A nanobody against a Caulobacter nuclear transport factor 2 family protein

The target, a nuclear transport factor 2 family protein from an unclassified Caulobacter: MTLCLPEFIHRYFAAEAAGNSAELAATFAPDGAVRDEGRDIRGAAAIAAWIDAAKARYGNTTEPLRTFEAGGRIHVIARVTGNFPGSPIELDHRFTQSRLGITSLEIG

The starting nanobody, numbered sequentially rather than by an antibody scheme: QVQLVESGGGLVQAGGSLRLSCAASGFTISGKTLAWYRQAPGKEREWVAAIIDGWGKIKYADSVKGRFTISRDNAKNTVYLQMNSLKPEDTAVYYCYVQDTGHYWGQGTQVTVSA

Modelled complex:
């Protein structure tokens, strides 16, 4: 399945699939943040650590399924498979971006 | 020592309700993935409901959607499973499960639903 995704978001999922947390973090704009459980995670080192921790916890893999725009965000619904009860699940990856990269990501 | 103790099981007629509780000690449930599993005689343990940490996701097995509700009370360090509209096929031992870096299981509580 091939989705038509903006360049930075496509690179985000490619880096996630390759297990390359440094490249994943590089898809974010300098002011970009991941919002995780009420916290903003900012900066390349923190974002790389965030994805590494998730992978260590659940061993999760992510398969983008479909995309749409709503509420000023780009939504990518992805199947997440991992070591957690009820796996797999579909999670909404909600992005915003600028010409410098991803400005926000929230997953839920 | 980490311990999970389930309670609230018993015998109930079809159509009835039960509320299971799972009290945790030796750690806090806050920030952890929480679930209920069940195992009927002669069958493998199956997942029933989960609160999946990190994504704020609550998910249910198809067989219990609309009838069962998982919840937590962090102040009481307790996980709940509200079971409504019970059916004989819900008869099983129900296990509380908590996941962080390790995997922790309760001893189980029997639920028997009579026709």
């Amino acid at each position: 399945m091939t989705l038509c995704l903006p360049e930075f978001i496509h690179r985000y999922f490619a880096a996630e699939a390759a297990g390359n947390s440094a490249e994943l973090a590089a898809t974010f704009a300098p002011d970009g943040a991941v919002r995780d459980e009420g916290r903003d995670i900012r900066g390349a080192a923190a974002i790389a650590a965030w994805i590494d921790a998730a992978k260590a916890r659940y061993g999760n893999t992510t398969e983008p399924l479909r995309t749409f725009e709503a509420g000023g965000r780009i939504h990518v619904i992805a199947r997440v498979t991992g070591n957690f009860p009820g796996s797999p699940i579909e999670l909404d990856h909600r992005f915003t971006q600028s010409r410098l990269g991803i400005t926000s990501l929230e997953i839920g | 020592q980490v311990q999970l103790v389930e309670s609230g099981g018993g015998l109930v007629q079809a159509g009835g309700s039960l509320r299971l509780s799972c009290a945790a000690s030796g750690f806090t449930i806050s920030g952890k993935t929480l679930a209920w599993y069940r195992q009927a005689p002669g069958k493998e343990r199956e997942w029933v409901a989960a609160i999946i940490d990190g994504w704020g996701k609550i998910k249910y097995a198809d067989s219990v959607k609309g009838r069962f509700t998982i919840s937590r009370d962090n102040a009481k360090n307790t996980v709940y499973l509200q079971m409504n509209s019970l059916k004989p096929e819900d008869t099983a031992v129900y296990y509380c499960y908590v996941q962080d870096t390790g995997h922790y299981w309760g001893q189980g509580t029997q639920v028997t639903v009579s026709a």

All structures and binding outcomes here were computed, not measured.

Round 1. Changing the binder's tyrosine 97 to tryptophan and aspartate 100 to tyrosine, both in CDR3, brought a predicted decline in binding. Trp97 still rested on target Pro85, while Tyr100 lost a faint contact with target Arg57. Binder Tyr37 left Pro85 and binder Gln99 lost its hydrogen bond to the target's Asn83 backbone, so the larger rings may have unsettled their neighbours. Only improvements were carried forward, and this pair was dropped.

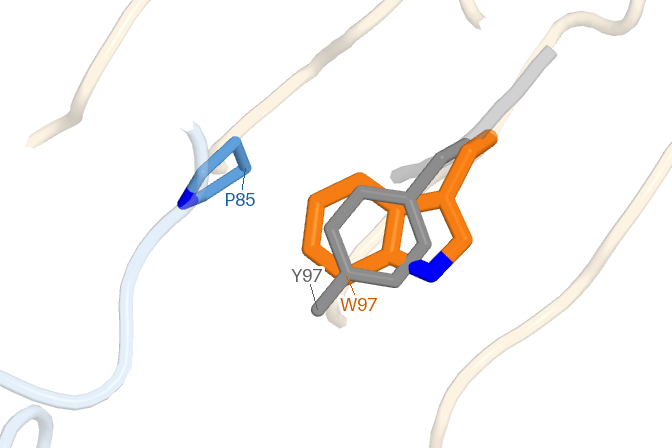
Tyrosine 97 to tryptophan beside target Pro85, with the old side chain gray, the new one orange and the target blue. These views use one predicted model apiece and draw its polar contacts as dashes; a bond that most other predictions lack is treated as absent in the text.

Round 2. Isoleucine 52 to threonine with aspartate 53 to lysine, in CDR2, was a large predicted loss for binding. The variant could not be placed reliably on the target. Binder Ile52 had packed against target Phe84 and Ile89, and binder Asp53 had formed a salt bridge with target Arg57. Reduced hydrophobic contact and a reversed charge were both plausible causes.

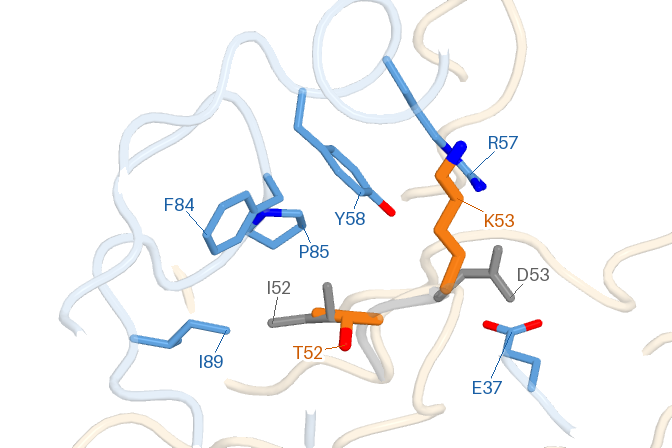
Isoleucine 52 to threonine and aspartate 53 to lysine, overlaid on the earlier pose near target Arg57, Phe84 and Ile89.

Round 3. Between the best design so far and a variant with aspartate 53 to methionine and tryptophan 55 to phenylalanine, the predictions preferred the former. Met53 gave up the salt bridge. Binder Trp55, in CDR2, had filled a hydrophobic pocket of target Tyr58, Val80, Phe84, Leu91 and Ile107, and the smaller phenylalanine no longer reached Ile107.

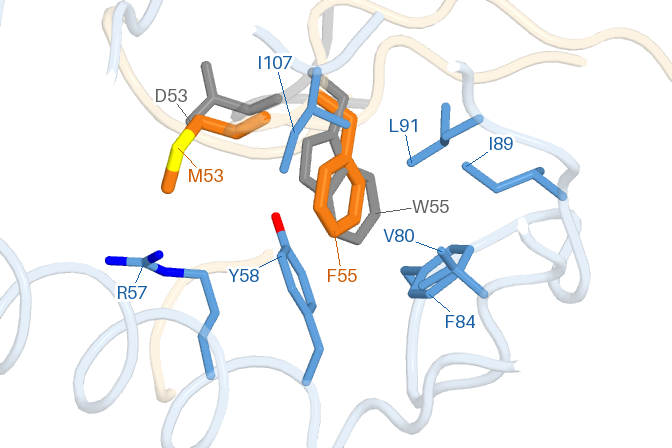
Aspartate 53 to methionine and tryptophan 55 to phenylalanine, with target Arg57, Tyr58, Phe84 and Ile107.

Round 4. With isoleucine 52 to leucine and tryptophan 55 to phenylalanine, the modelled binder underperformed the best design so far. Leu52 held target Phe84 but lost Ile89, and Phe55 again fell short of target Ile107. Both substitutions preserved hydrophobicity, suggesting that shape and reach mattered too.

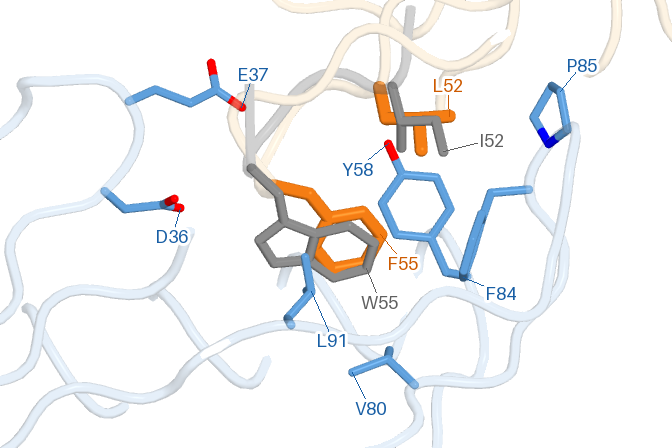
Isoleucine 52 to leucine and tryptophan 55 to phenylalanine, with target Tyr58, Val80, Phe84 and Leu91.

Round 5. A variant with glycine 54 to arginine in CDR2 and histidine 103 to serine in CDR3 was judged about equivalent in predicted binding. Arg54 replaced a backbone hydrogen bond to target Glu37 with a salt bridge to target Asp36 and packing on Glu37 and Tyr58. However, binder Asp53 lost its bonds to target Arg57 and Tyr58, and binder Trp55 left Tyr58, perhaps cancelling the gain. Ser103 made no lasting contact, and neither substitution was kept.

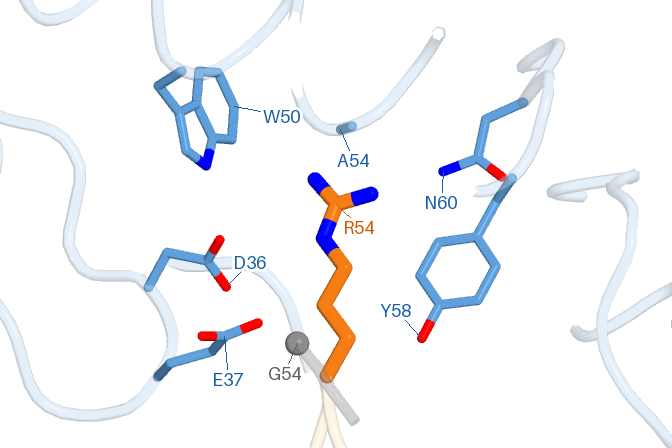
Glycine 54 to arginine, with target Asp36, Glu37 and Tyr58.

Round 6. With aspartate 53 to asparagine and glutamine 99 to isoleucine, predicted binding weakened. Neutral Asn53 escaped the like charge of target Glu37 but lost the salt bridge to target Arg57. Ile99, lacking a polar side chain, gave up the hydrogen bond to the target's Asn83 backbone and also stopped packing on target Tyr58.

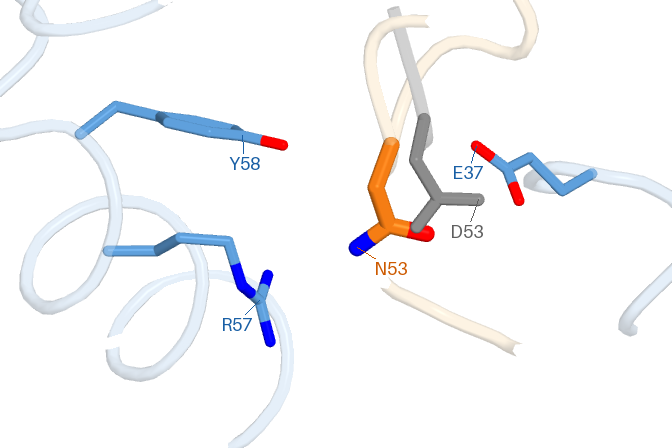
Aspartate 53 to asparagine, with target Glu37, Arg57 and Tyr58.

Round 7. Introducing tyrosine 97 to leucine and histidine 103 to leucine produced no real shift in predicted binding. Leu97 only grazed target Pro85, and Leu103 lost the histidine's marginal contact with target Asn83. Neither original ring seemed essential, but the pair was not kept.

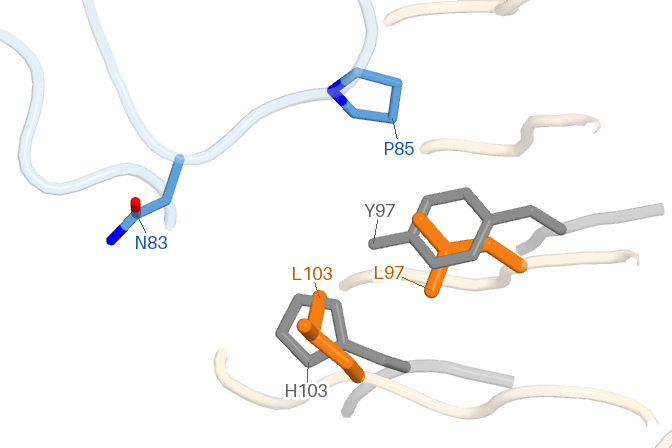
Tyrosine 97 to leucine and histidine 103 to leucine, with target Asn83 and Pro85.

Round 8. Isoleucine 52 to leucine with glutamine 99 to leucine was a loss for computed binding. Leu52 again missed target Ile89. Leu99 still lay against target Tyr58 but could not hydrogen bond to the target's Asn83 backbone. Both contacts had also gone missing in earlier setbacks, though neither was tested alone.

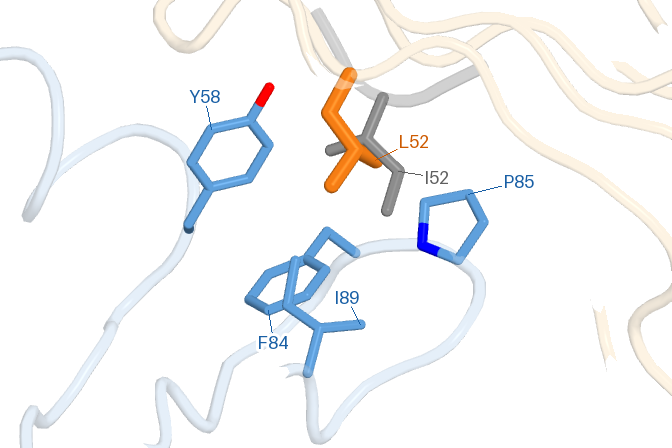
Isoleucine 52 to leucine, with target Phe84 and Ile89.

Round 9. Of the aspartate 53 to methionine, tryptophan 55 to valine variant and the best design so far, the better predicted binder was the latter. Little Val55 withdrew from the pocket, and Met53 took over part of it, against target Tyr58, Asn60, Val80 and Phe84. Binder Arg72 gained a salt bridge to target Glu37, but the rearrangement apparently could not replace the tryptophan's broad ring.

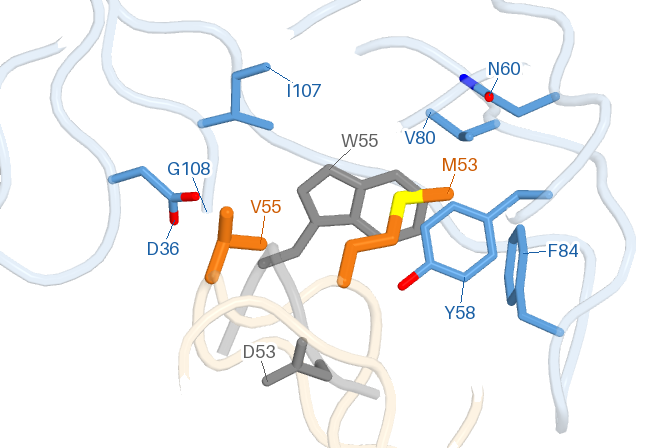
Aspartate 53 to methionine and tryptophan 55 to valine, with target Tyr58, Val80, Phe84 and Ile107.

Round 10. Given lysine 32 to arginine in CDR1 and aspartate 53 to glutamate, the modelled binder performed like the best design so far. Neither residue at position 32 engaged the target consistently. Glu53 kept the negative charge but lost the salt bridge to target Arg57, suggesting that this exact pairing was dispensable. The pair was set aside.

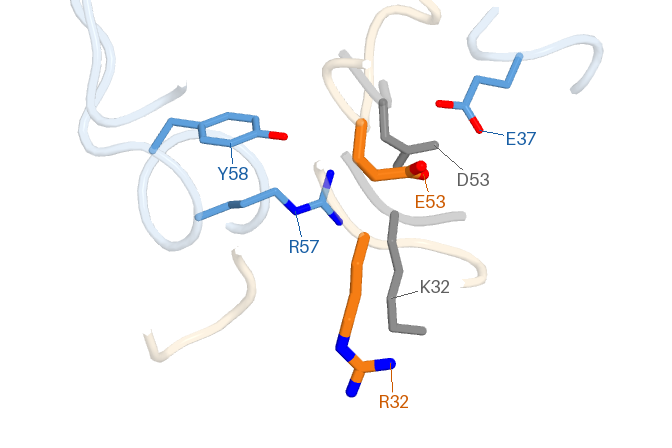
Lysine 32 to arginine and aspartate 53 to glutamate, with target Glu37, Arg57 and Tyr58.

Round 11. The variant with glycine 54 to phenylalanine and lysine 59 to valine, both in CDR2, was judged better in predicted binding. Phe54 packed against Trp50, Ala54 and Tyr58 on a target helix, a nonpolar surface glycine could not cover. This probably outweighed the lost hydrogen bonds, including those from binder Lys59 to the target's Gly86 and Pro88 backbone, since Val59 only brushed the target. Both substitutions were carried forward.

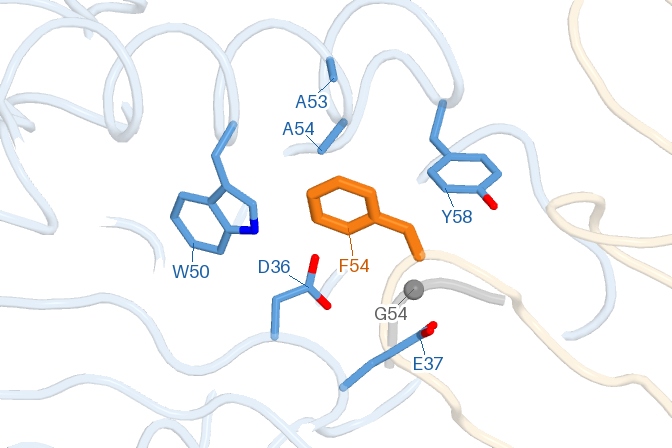
Glycine 54 to phenylalanine, with target Trp50, Ala54 and Tyr58.

Round 12. With tryptophan 55 to aspartate and valine 59 to leucine, predicted binding weakened sharply. No dependable binding arrangement emerged. Replacing the pocket-filling ring with a small charged group, which is costly to bury, seemed a likelier cause than the mild change at binder position 59.

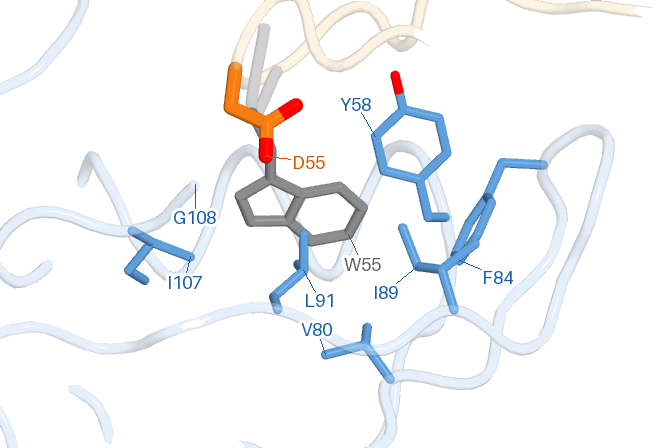
Tryptophan 55 to aspartate, overlaid on the earlier pose among target Tyr58, Val80, Phe84, Leu91 and Ile107.

Round 13. Introducing isoleucine 52 to glycine and phenylalanine 54 to tyrosine gave a steep decline in predicted binding. The variant's placement was too uncertain to assign contacts. Glycine removed the side chain that had met target Phe84 and Ile89 and may have loosened CDR2, so the tyrosine could not be judged separately.

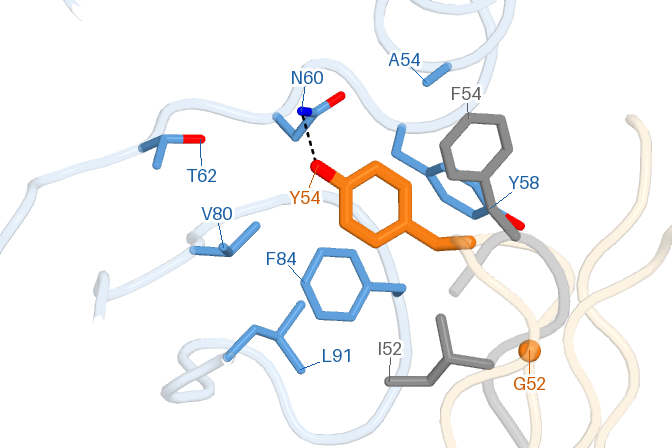
Isoleucine 52 to glycine and phenylalanine 54 to tyrosine, with target Ala54, Tyr58 and Phe84.

Round 14. Phenylalanine 54 to isoleucine with tyrosine 97 to methionine was a predicted loss for binding. Ile54 kept target Ala54 and Tyr58 but did not reach target Trp50, and binder Trp55 exchanged Tyr58 for target Ile89. Met97 still packed on target Pro85, making the smaller residue at binder position 54 the likelier cause.

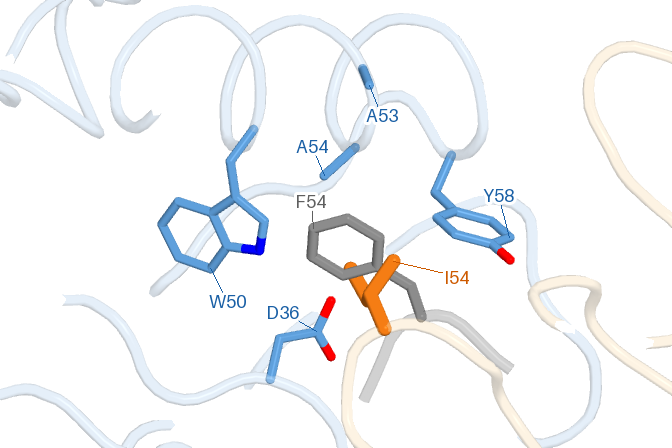
Phenylalanine 54 to isoleucine, with target Trp50, Ala54 and Tyr58.

Round 15. Between the best design so far and a variant with alanine 50 to proline and tyrosine 97 to valine, the former was by far the better predicted binder. Binder Pro50 kept its contact with target Pro85, while Val97 lost it. The contacts hardly explained so large a drop; proline may have distorted the strand leading into CDR2.

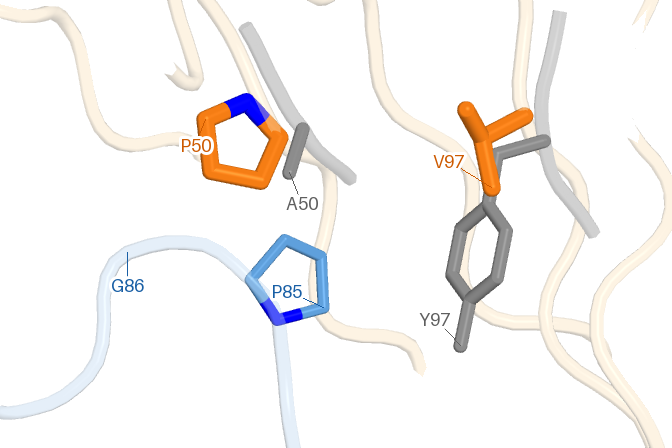
Alanine 50 to proline and tyrosine 97 to valine, with target Pro85 and Gly86.

Round 16. With glycine 56 to asparagine in CDR2 and histidine 103 to lysine, the modelled binder outperformed the best design so far. Asn56 made only glancing contact with target Glu37. The long, flexible Lys103 hydrogen bonded to target Asn83, which serine and leucine had not done, and this may explain the gain. Both substitutions were carried forward.

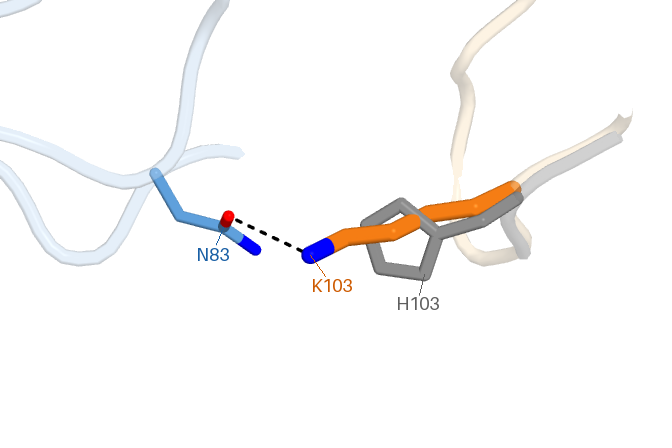
Histidine 103 to lysine, with target Asn83.

Round 17. The variant with threonine 33 to aspartate in CDR1 and tyrosine 97 to histidine was judged far better in predicted binding. Asp33 kept the threonine's hydrogen bond to target Tyr58 and packing on target Pro85, and added a salt bridge to target Arg57 and packing on Tyr58. Binder Phe54 gained a backbone hydrogen bond to Tyr58. His97 only skimmed Pro85, so the new charge pairing was the likelier source of improvement. Both substitutions were kept.

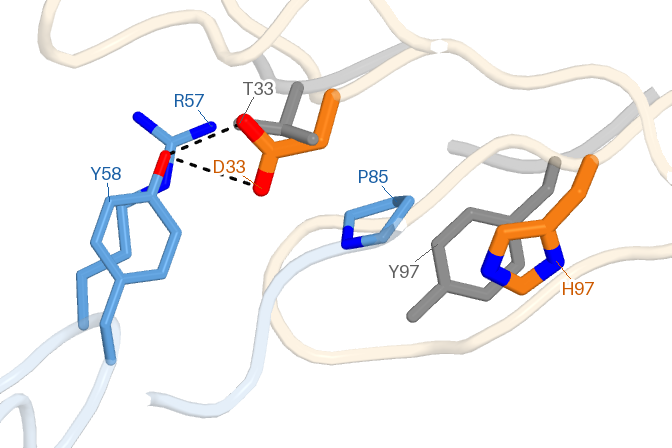
Threonine 33 to aspartate and tyrosine 97 to histidine, with target Arg57, Tyr58 and Pro85.

The best design overall combined rounds 11, 16 and 17, had a confidently modelled interface and was predicted to bind far better than the start: QVQLVESGGGLVQAGGSLRLSCAASGFTISGKDLAWYRQAPGKEREWVAAIIDFWNKIVYADSVKGRFTISRDNAKNTVYLQMNSLKPEDTAVYYCHVQDTGKYWGQGTQVTVSA

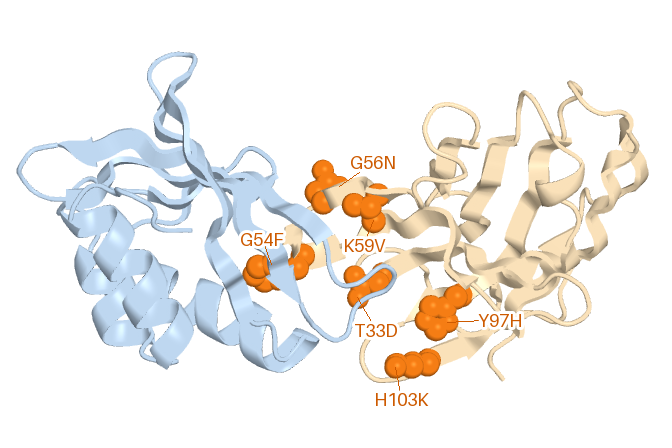
The final complex, with the target pale blue, the binder pale orange and the side chains changed from the start as orange spheres.

The predictions favor a hydrophobic CDR2 core: binder Trp55 in the pocket formed by target Tyr58, Val80, Phe84, Leu91 and Ile107, binder Ile52 against target Phe84 and Ile89, and binder Phe54 reaching target Trp50. Around it, they favor aspartates at binder positions 33 and 53 facing target Arg57, with Gln99 and Lys103 hydrogen bonding to target Asn83. Binder Ala35, Trp47 and Ala50 cradled target Pro85, while binder position 97 appeared more forgiving.

They argue against smaller or charged residues at binder position 55, replacing Ile52, removing the negative charge at 53, hydrophobic residues at 99 and proline at 50. Because every substitution was tested with a partner, each of these preferences remains an inference.